# Shaping a nanobody around an arginine and its greasy neighbours

An arginine sits on a helix of our target, a positive charge beside a patch of leucines. The target is an integrating conjugative element protein from Gammaproteobacteria, and the binder is a 124-residue nanobody.

Target: VQGRAINAPGLQPLFLVGDDTLSRTWLKERGDELRGLQAVGLAVNVASEARLTEIRAWVKGLQILPAPADDLVDRLGLRHYPALITSTAIQQ

Starting nanobody: EVQLVESGGGLVQPGGSLRLSCAASRFLIIFYNMYWVRQAPGKGLEWVSEITSNGRTKKYPDSVKGRFTISRDNAKNTLYLQMNSLRPEDTAVYYCAAGFALDTDRGPGEYDYRGQGTLVTVSS

This is the structural model for those sequences.
Amino acid sequence: VQGRAINAPGLQPLFLVGDDTLSRTWLKERGDELRGLQAVGLAVNVASEARLTEIRAWVKGLQILPAPADDLVDRLGLRHYPALITSTAIQQ
Amino acid sequence: EVQLVESGGGLVQPGGSLRLSCAASRFLIIFYNMYWVRQAPGKGLEWVSEITSNGRTKKYPDSVKGRFTISRDNAKNTLYLQMNSLRPEDTAVYYCAAGFALDTDRGPGEYDYRGQGTLVTVSS
């Protein structure tokens, strides 16, 4: 799914990343945008705390939390990451 | 398992103040609009307050507006309710509740999670 318009006033901007090269590249390319939105990151399908620590090191100035991915992926219909979720859109 | 656990209830005199806390575990409240609801003895659930996922919009019914303040700390995964100028009619079990922020077709009183409640008694 490329992009999807939504209407969620008051939603904290969020981004989804995994432990893969596409997510790392995406974070490096989008870092300024994500910081400007004050988006909070969710690391999905992360095998260990050590891998989470490495993902957090890919960028500066962004909060990245481990996510219990199954319910969120199902609720959003997201099959792929990376993704950016704002009050008006889901962008991949 | 997912839990919301309320605390801070108790017996308080009319005019008093009380601060309720709600600690969430095994899910992140940052994805959720958060709510306080209450149930007085023998009555149904009454909505008491709402705060959006980003914390910027807070809503209250007229019965508590100006006396109650909802707040959230997403980093601590905790929701709060500050209750001032308490009245006997505020006596109820207070529940913390969560609704997924991207679920835009949710009906009133429909929550994904609700805690077990904390009792607030306002009496002389």
């Amino acid at each position: 799914v490329q992009g999807r318009a939504i209407n969620a006033p008051g939603l904290q901007p969020l981004f989804l990343v995994g432990d893969d090269t596409l997510s790392r590249t995406w974070l490096k390319e989008r870092g300024d945008e994500l910081r400007g939105l004050q988006a909070v990151g969710l690391a999905v399908n992360v095998a260990s705390e050590a891998r989470l620590t490495e993902i957090r090191a890919w960028v500066k100035g962004l909060q990245i939390l481990p996510a219990p991915a199954d319910d969120l992926v199902d609720r959003l219909g997201l099959r792929h990451y990376p993704a950016l979720i704002t009050s008006t859109a889901i962008q991949q | 398992e997912v839990q919301l656990v309320e605390s801070g209830g108790g017996l308080v005199q009319p005019g008093g103040s009380l601060r309720l806390s709600c600690a969430a575990s095994r899910f992140l409240i940052i994805f959720y609009n958060m709510y306080w609801v209450r149930q007085a003895p023998g009555k149904g659930l009454e909505w008491v307050s709402e705060i959006t996922s980003n914390g910027r919009t807070k809503k209250y019914p007229d019965s508590v507006k100006g006396r109650f303040t909802i707040s959230r700390d997403n980093a601590k995964n905790t929701l709060y309710l500050q209750m001032n100028s308490l009245r006997p009619e505020d006596t109820a079990v207070y529940y913390c509740a969560a609704g997924f922020a991207l679920d835009t077709d949710r009906g009133p009183g429909e929550y994904d999670y609700r805690g077990q409640g904390t009792l607030v008694t306002v009496s002389s």

Every structure and binding effect here comes from computation, not experiment. Each step changes the incumbent, the best design so far. Numbering runs sequentially along each chain, without an antibody scheme. Residues belong to the nanobody, whose binding loops are CDR1, CDR2 and CDR3, unless marked as the target's.

## 1. L102W and Y113Q

Problem: In CDR3, L102 rests against target L11, L76 and I85, while Y113 grazes target D71 and R75. Does the L102W/Y113Q variant bind less or more avidly than the incumbent?

Solution: Less avidly, by prediction, so the starting design stays. No reliable pose emerges. Tryptophan may be too bulky here, but Y113Q could also be responsible.

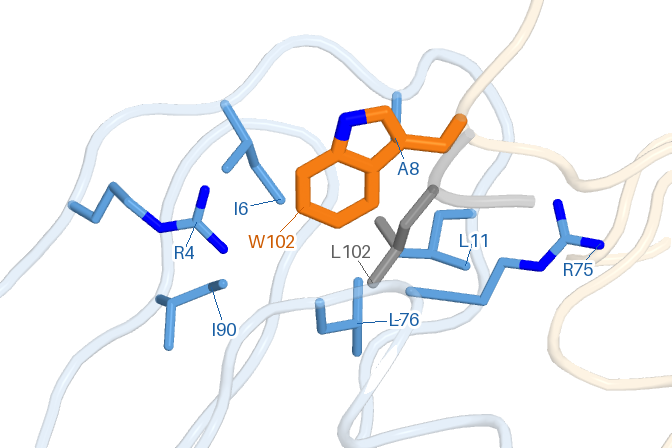
L102W near target L11, R75 and L76, with the old side chain gray, the new one orange and target residues blue. Only one of the repeated predictions is pictured each time, with dashes for its possible hydrogen bonds; only those that persist from model to model count as bonds in the text.

## 2. I30N and N54S

Problem: I30 in CDR1 contacts target Q12, L14 and V40. N54 in CDR2 hydrogen-bonds to target G10's backbone and touches target Q12. Verdict on I30N with N54S?

Solution: Highly detrimental to predicted binding, with no dependable pose. Asparagine may suit the greasy patch poorly, or serine may be too short to replace N54.

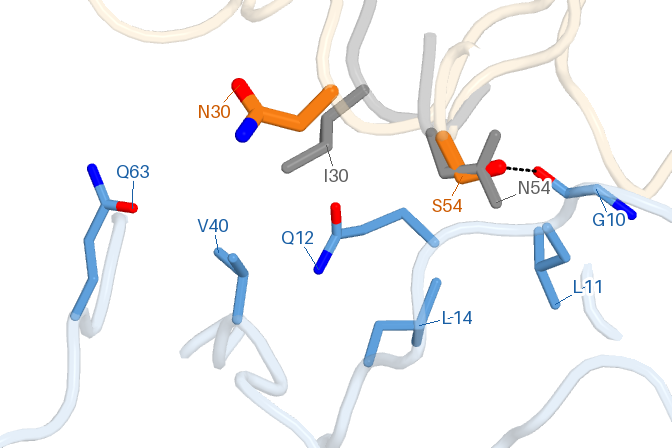
I30N and N54S with target G10, Q12, L14 and V40.

## 3. R26Y and A101L

Problem: R26 in CDR1 brushes target P68, and A101 in CDR3 skims target A8 and L11. Is the R26Y/A101L variant a weaker or stronger partner?

Solution: Weaker, the prediction suggests. Its placement is uncertain, and such light original contacts do not explain the loss.

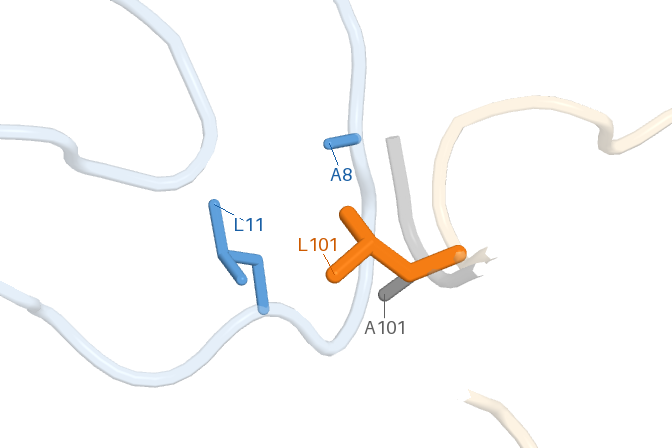
A101L beside target A8 and L11.

## 4. N54L and D112Y

Problem: N54 hydrogen-bonds to target G10, and D112 in CDR3 forms a salt bridge with the target's arginine, R75. Which word fits binding after N54L and D112Y: stronger or weaker?

Solution: Weaker, by a large computed margin, with no trustworthy pose. Leucine's side chain cannot hydrogen-bond and tyrosine lacks the negative charge, so either change could hurt.

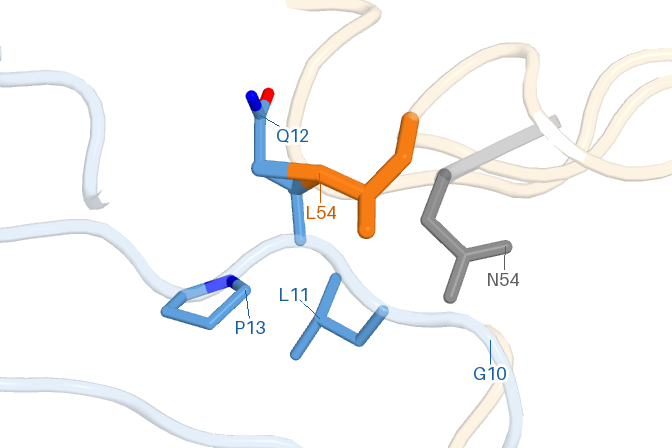
N54L beside target G10, L11 and Q12.

## 5. T104P

Problem: T104 in CDR3 only just reaches target N7. Does T104P favour or disfavour binding?

Solution: It does neither in the model, and the incumbent stays. Proline keeps the same faint contact, though F100 slips off target L72.

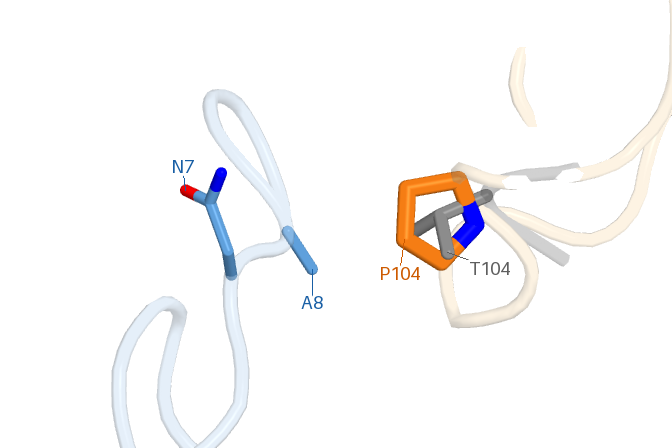
T104P near target N7 and A8.

## 6. F100Q

Problem: F100 in CDR3 lies against L72, R75 and L76 on the target's helix. With F100Q, would the complex be more or less stable?

Solution: Less stable, as predicted here, and its geometry is unresolved. A flat, nonpolar ring probably covers the leucines and the arginine's hydrocarbon stem better than a flexible, polar glutamine.

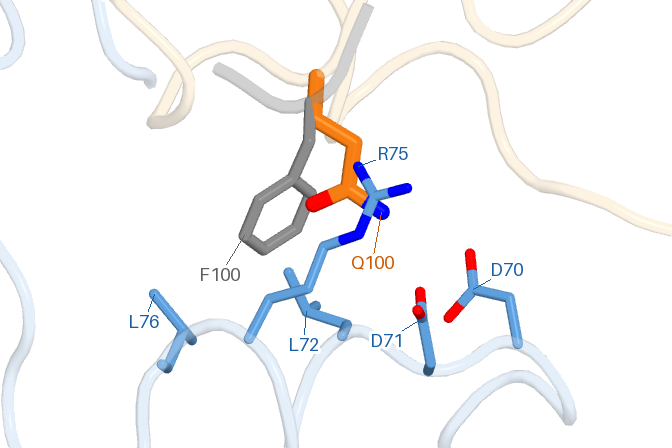
F100Q with target L72, R75 and L76.

## 7. T52S and T104L

Problem: T52 in CDR2 leans on target G10, and T104 grazes target N7. Would the T52S/T104L variant bind less or more avidly?

Solution: Less avidly, the computation says, without settling on a pose. Losing T52's methyl group may loosen the packing, but T104L cannot be cleared of blame.

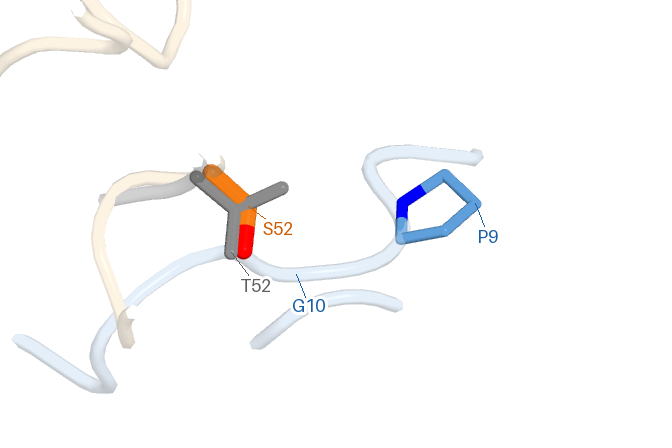
T52S beside target P9 and G10.

## 8. Y32V and D112K

Problem: Y32 in CDR1 lightly touches target R75, the salt-bridge partner of D112. What is the verdict on Y32V with D112K?

Solution: Severely detrimental, by prediction, with no credible pose. Lysine would plausibly turn attraction to the arginine into repulsion, though losing the tyrosine may matter too.

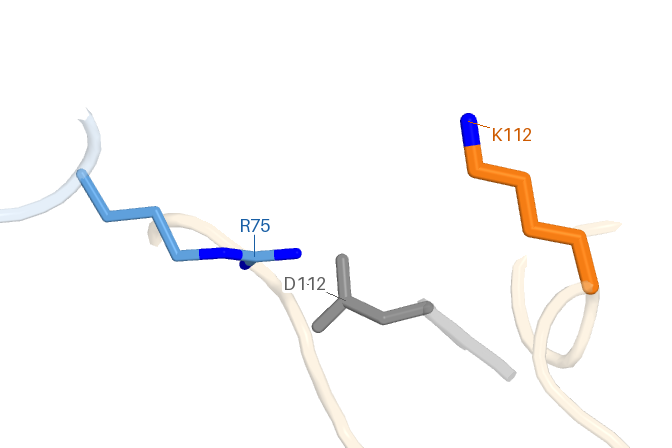
D112K near target R75, with the variant laid onto the incumbent's pose.

## 9. F31L

Problem: F31 in CDR1 nestles among target L14, L42 and L72. Does F31L make a weaker or stronger partner?

Solution: Far stronger, it appears from the model, and F31L joins the incumbent. Of those leucines, L31 keeps only target L72, which F100 releases. Meanwhile, Y32 gains a hydrogen bond to target R75, and R56 in CDR2 gains one to target Q38. The smaller side chain may let the nanobody settle into a better overall fit.

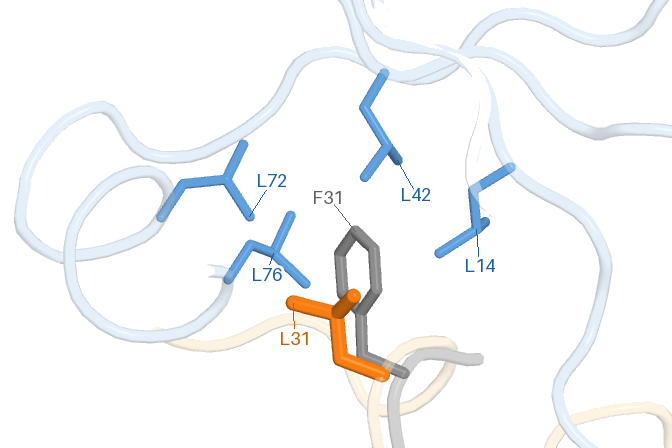
F31L among target L14, L42, L72 and L76.

## 10. T104P alongside L31

Problem: In the new incumbent, T104 still brushes target N7. Pick the word for binding with T104P: stronger or weaker?

Solution: Neither; predicted binding is about equal, so threonine stays. Proline makes no lasting target contact, suggesting that the original touch contributes little.

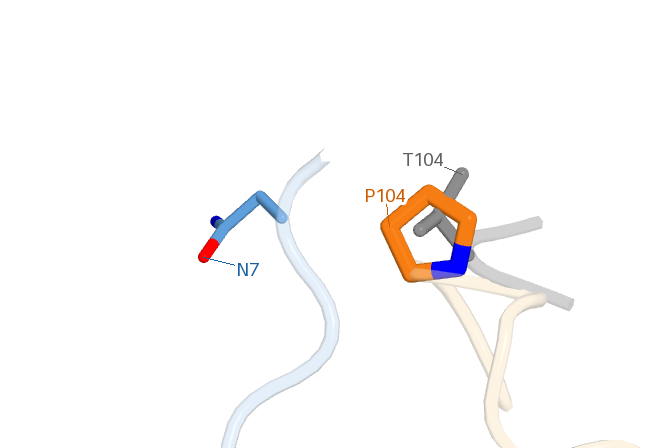
T104P near target N7.

## 11. T104P and G107P

Problem: T104 skims target N7, while G107, also in CDR3, has no consistent target contact. Do T104P and G107P together favour or disfavour binding?

Solution: Neither, as computed, and the pair is set aside. P104 grazes target N7, P107 stays clear, and L28 in CDR1 picks up target L42. This stretch seems to tolerate proline's rigidity.

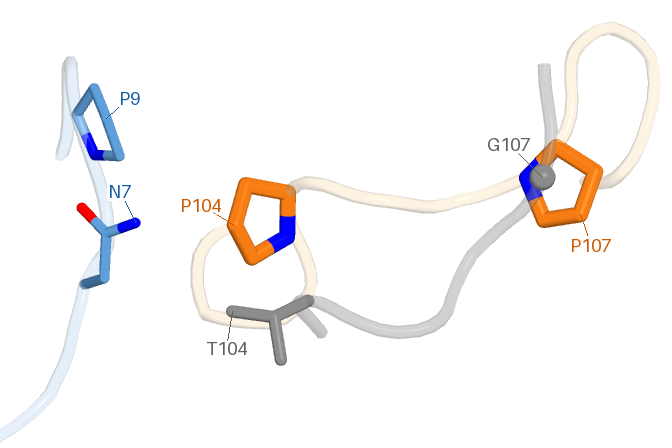
T104P and G107P with target N7 and P9.

## 12. L102F and G107P

Problem: L102 now contacts target I6, A8, L11 and L76, while G107 remains unengaged. If L102F and G107P go in, is the complex more or less stable?

Solution: More stable, by prediction, and both changes enter the incumbent. F102 trades target A8 for target I85, while P107 finds no steady partner. D103 gains a salt bridge with target R75, and T104 settles against target N7. Y32 loses its hydrogen bond to target R75 but presses on target D71.

Phenylalanine may fill this hydrophobic patch without tryptophan's extra bulk, and proline may stiffen the loop. Neither change is tried alone, so the credit stays with the pair.

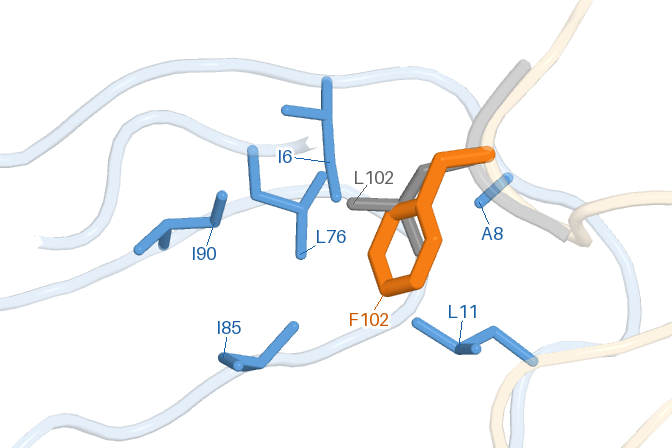
L102F among target I6, L11, L76 and I85.

## 13. A101F

Problem: A101, next to the new phenylalanine, scarcely reaches target A8 and L11. Does the A101F variant bind less or more avidly than the incumbent?

Solution: Much less avidly, in the model. F101 gains packing against target A8, L11 and L76, but F102 loses target L11 and I85, and T104 loses target N7. The adjacent rings seem to compete for one patch.

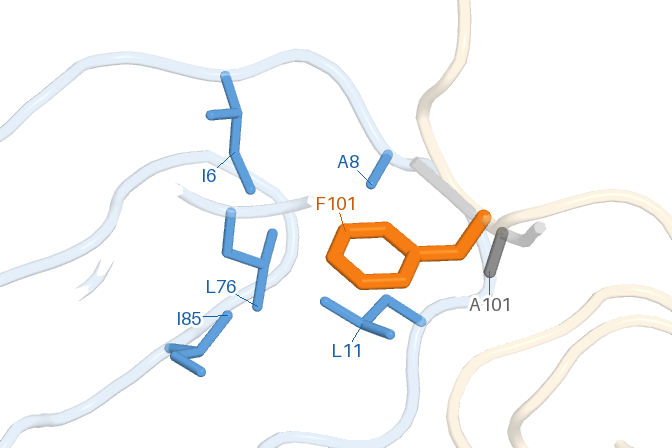
A101F with target A8, L11, L76 and I85.

## 14. S53Q and N54H

Problem: S53 and N54 both form backbone-to-backbone hydrogen bonds with target G10. S53 also touches target L11 and bonds to target Q12's backbone. Verdict on S53Q with N54H?

Solution: Strongly detrimental to computed binding. Both new residues hydrogen-bond to target Q12, but the bonds to target G10 vanish. T52 also leaves that glycine, and I30 leaves target Q12. The larger side chains probably prevent the close approach that backbone pairing needs.

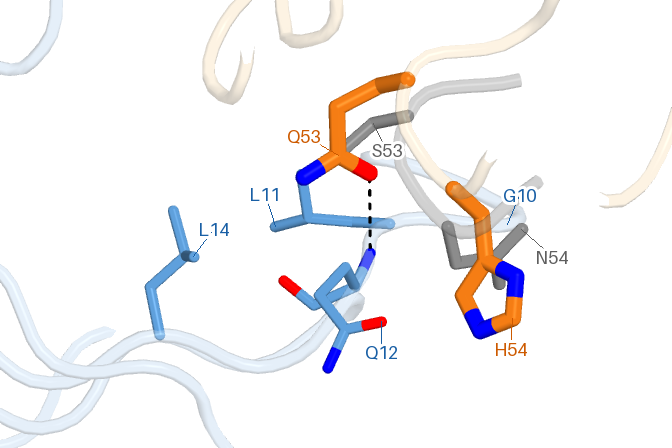
S53Q and N54H beside target G10, L11 and Q12.

## 15. F27N and N54Q

Problem: F27 in CDR1 brushes target D71, while N54 holds target G10's backbone. Is the F27N/N54Q variant a weaker or stronger partner?

Solution: Far weaker, the prediction indicates, with no convincing pose. Glutamine keeps the amide, but its extra length may misplace it. F27N could contribute as well.

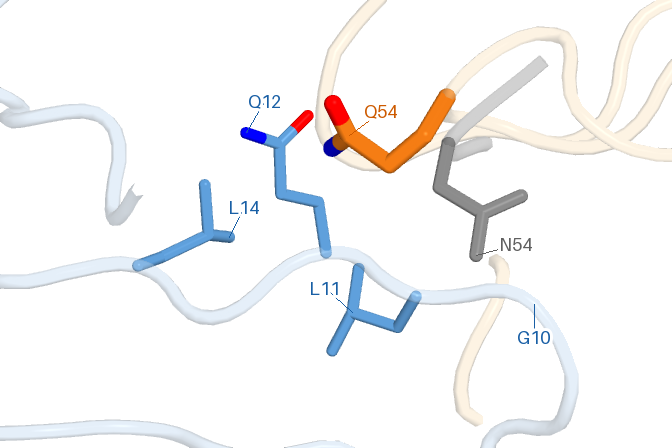
N54Q near target G10, L11 and Q12.

## 16. Y32A

Problem: Y32 now both rests against target D71 and hydrogen-bonds to it. Which describes binding after Y32A: stronger or weaker?

Solution: Much weaker, as modelled. Alanine keeps no steady hold on the target, and T104 loses target N7. A like-charge encounter between R106 and target R75 also disappears, but that apparently cannot repay the loss of tyrosine's ring and hydroxyl.

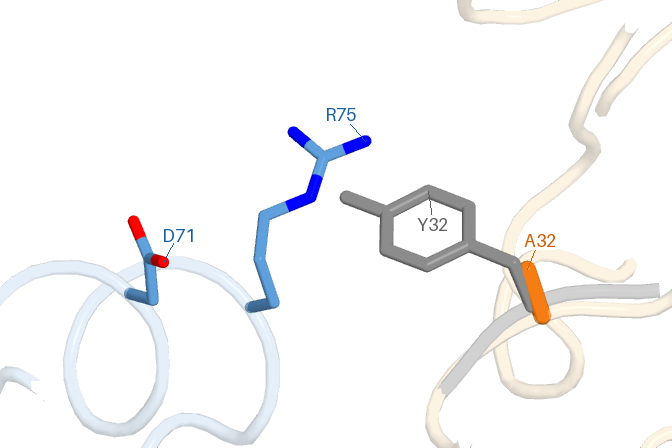
Y32A with target D71 and R75.

## What this target wants

The best design comes from step 12 and carries F31L, L102F and G107P. Its predicted binding is far better than the starting design's, and its interface is modelled with confidence.

Final nanobody: EVQLVESGGGLVQPGGSLRLSCAASRFLIILYNMYWVRQAPGKGLEWVSEITSNGRTKKYPDSVKGRFTISRDNAKNTLYLQMNSLRPEDTAVYYCAAGFAFDTDRPPGEYDYRGQGTLVTVSS

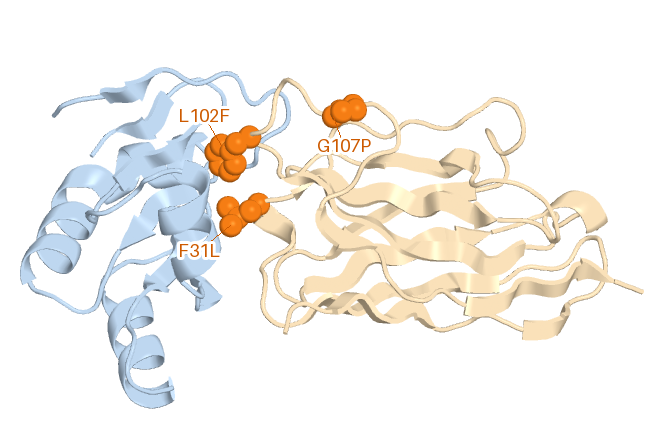
The final complex, with the target pale blue, the binder pale orange and the side chains changed by F31L, L102F and G107P as orange spheres.

On the target's hydrophobic surface, the predictions favour nonpolar side chains of carefully matched size: leucine over phenylalanine at 31, and phenylalanines at 100 and 102 with a small alanine between them. I30 extends that packing onto the target's strands.

At the target's helix, they favour tyrosine at 32 against target D71, and the acidic D103 and D112 near target R75. At the loop around target G10, they favour the compact, polar T52, S53 and N54. Every variant replacing N54 fares far worse, although each carries another change too.

The predictions argue against bulk at 101 and against stripping the rings from 32 or 100. Paired changes also cast doubt on tryptophan at 102, larger residues at 53 and 54, and losing the negative charge at 112. Positions 104 and 107 appear more forgiving, at least of proline.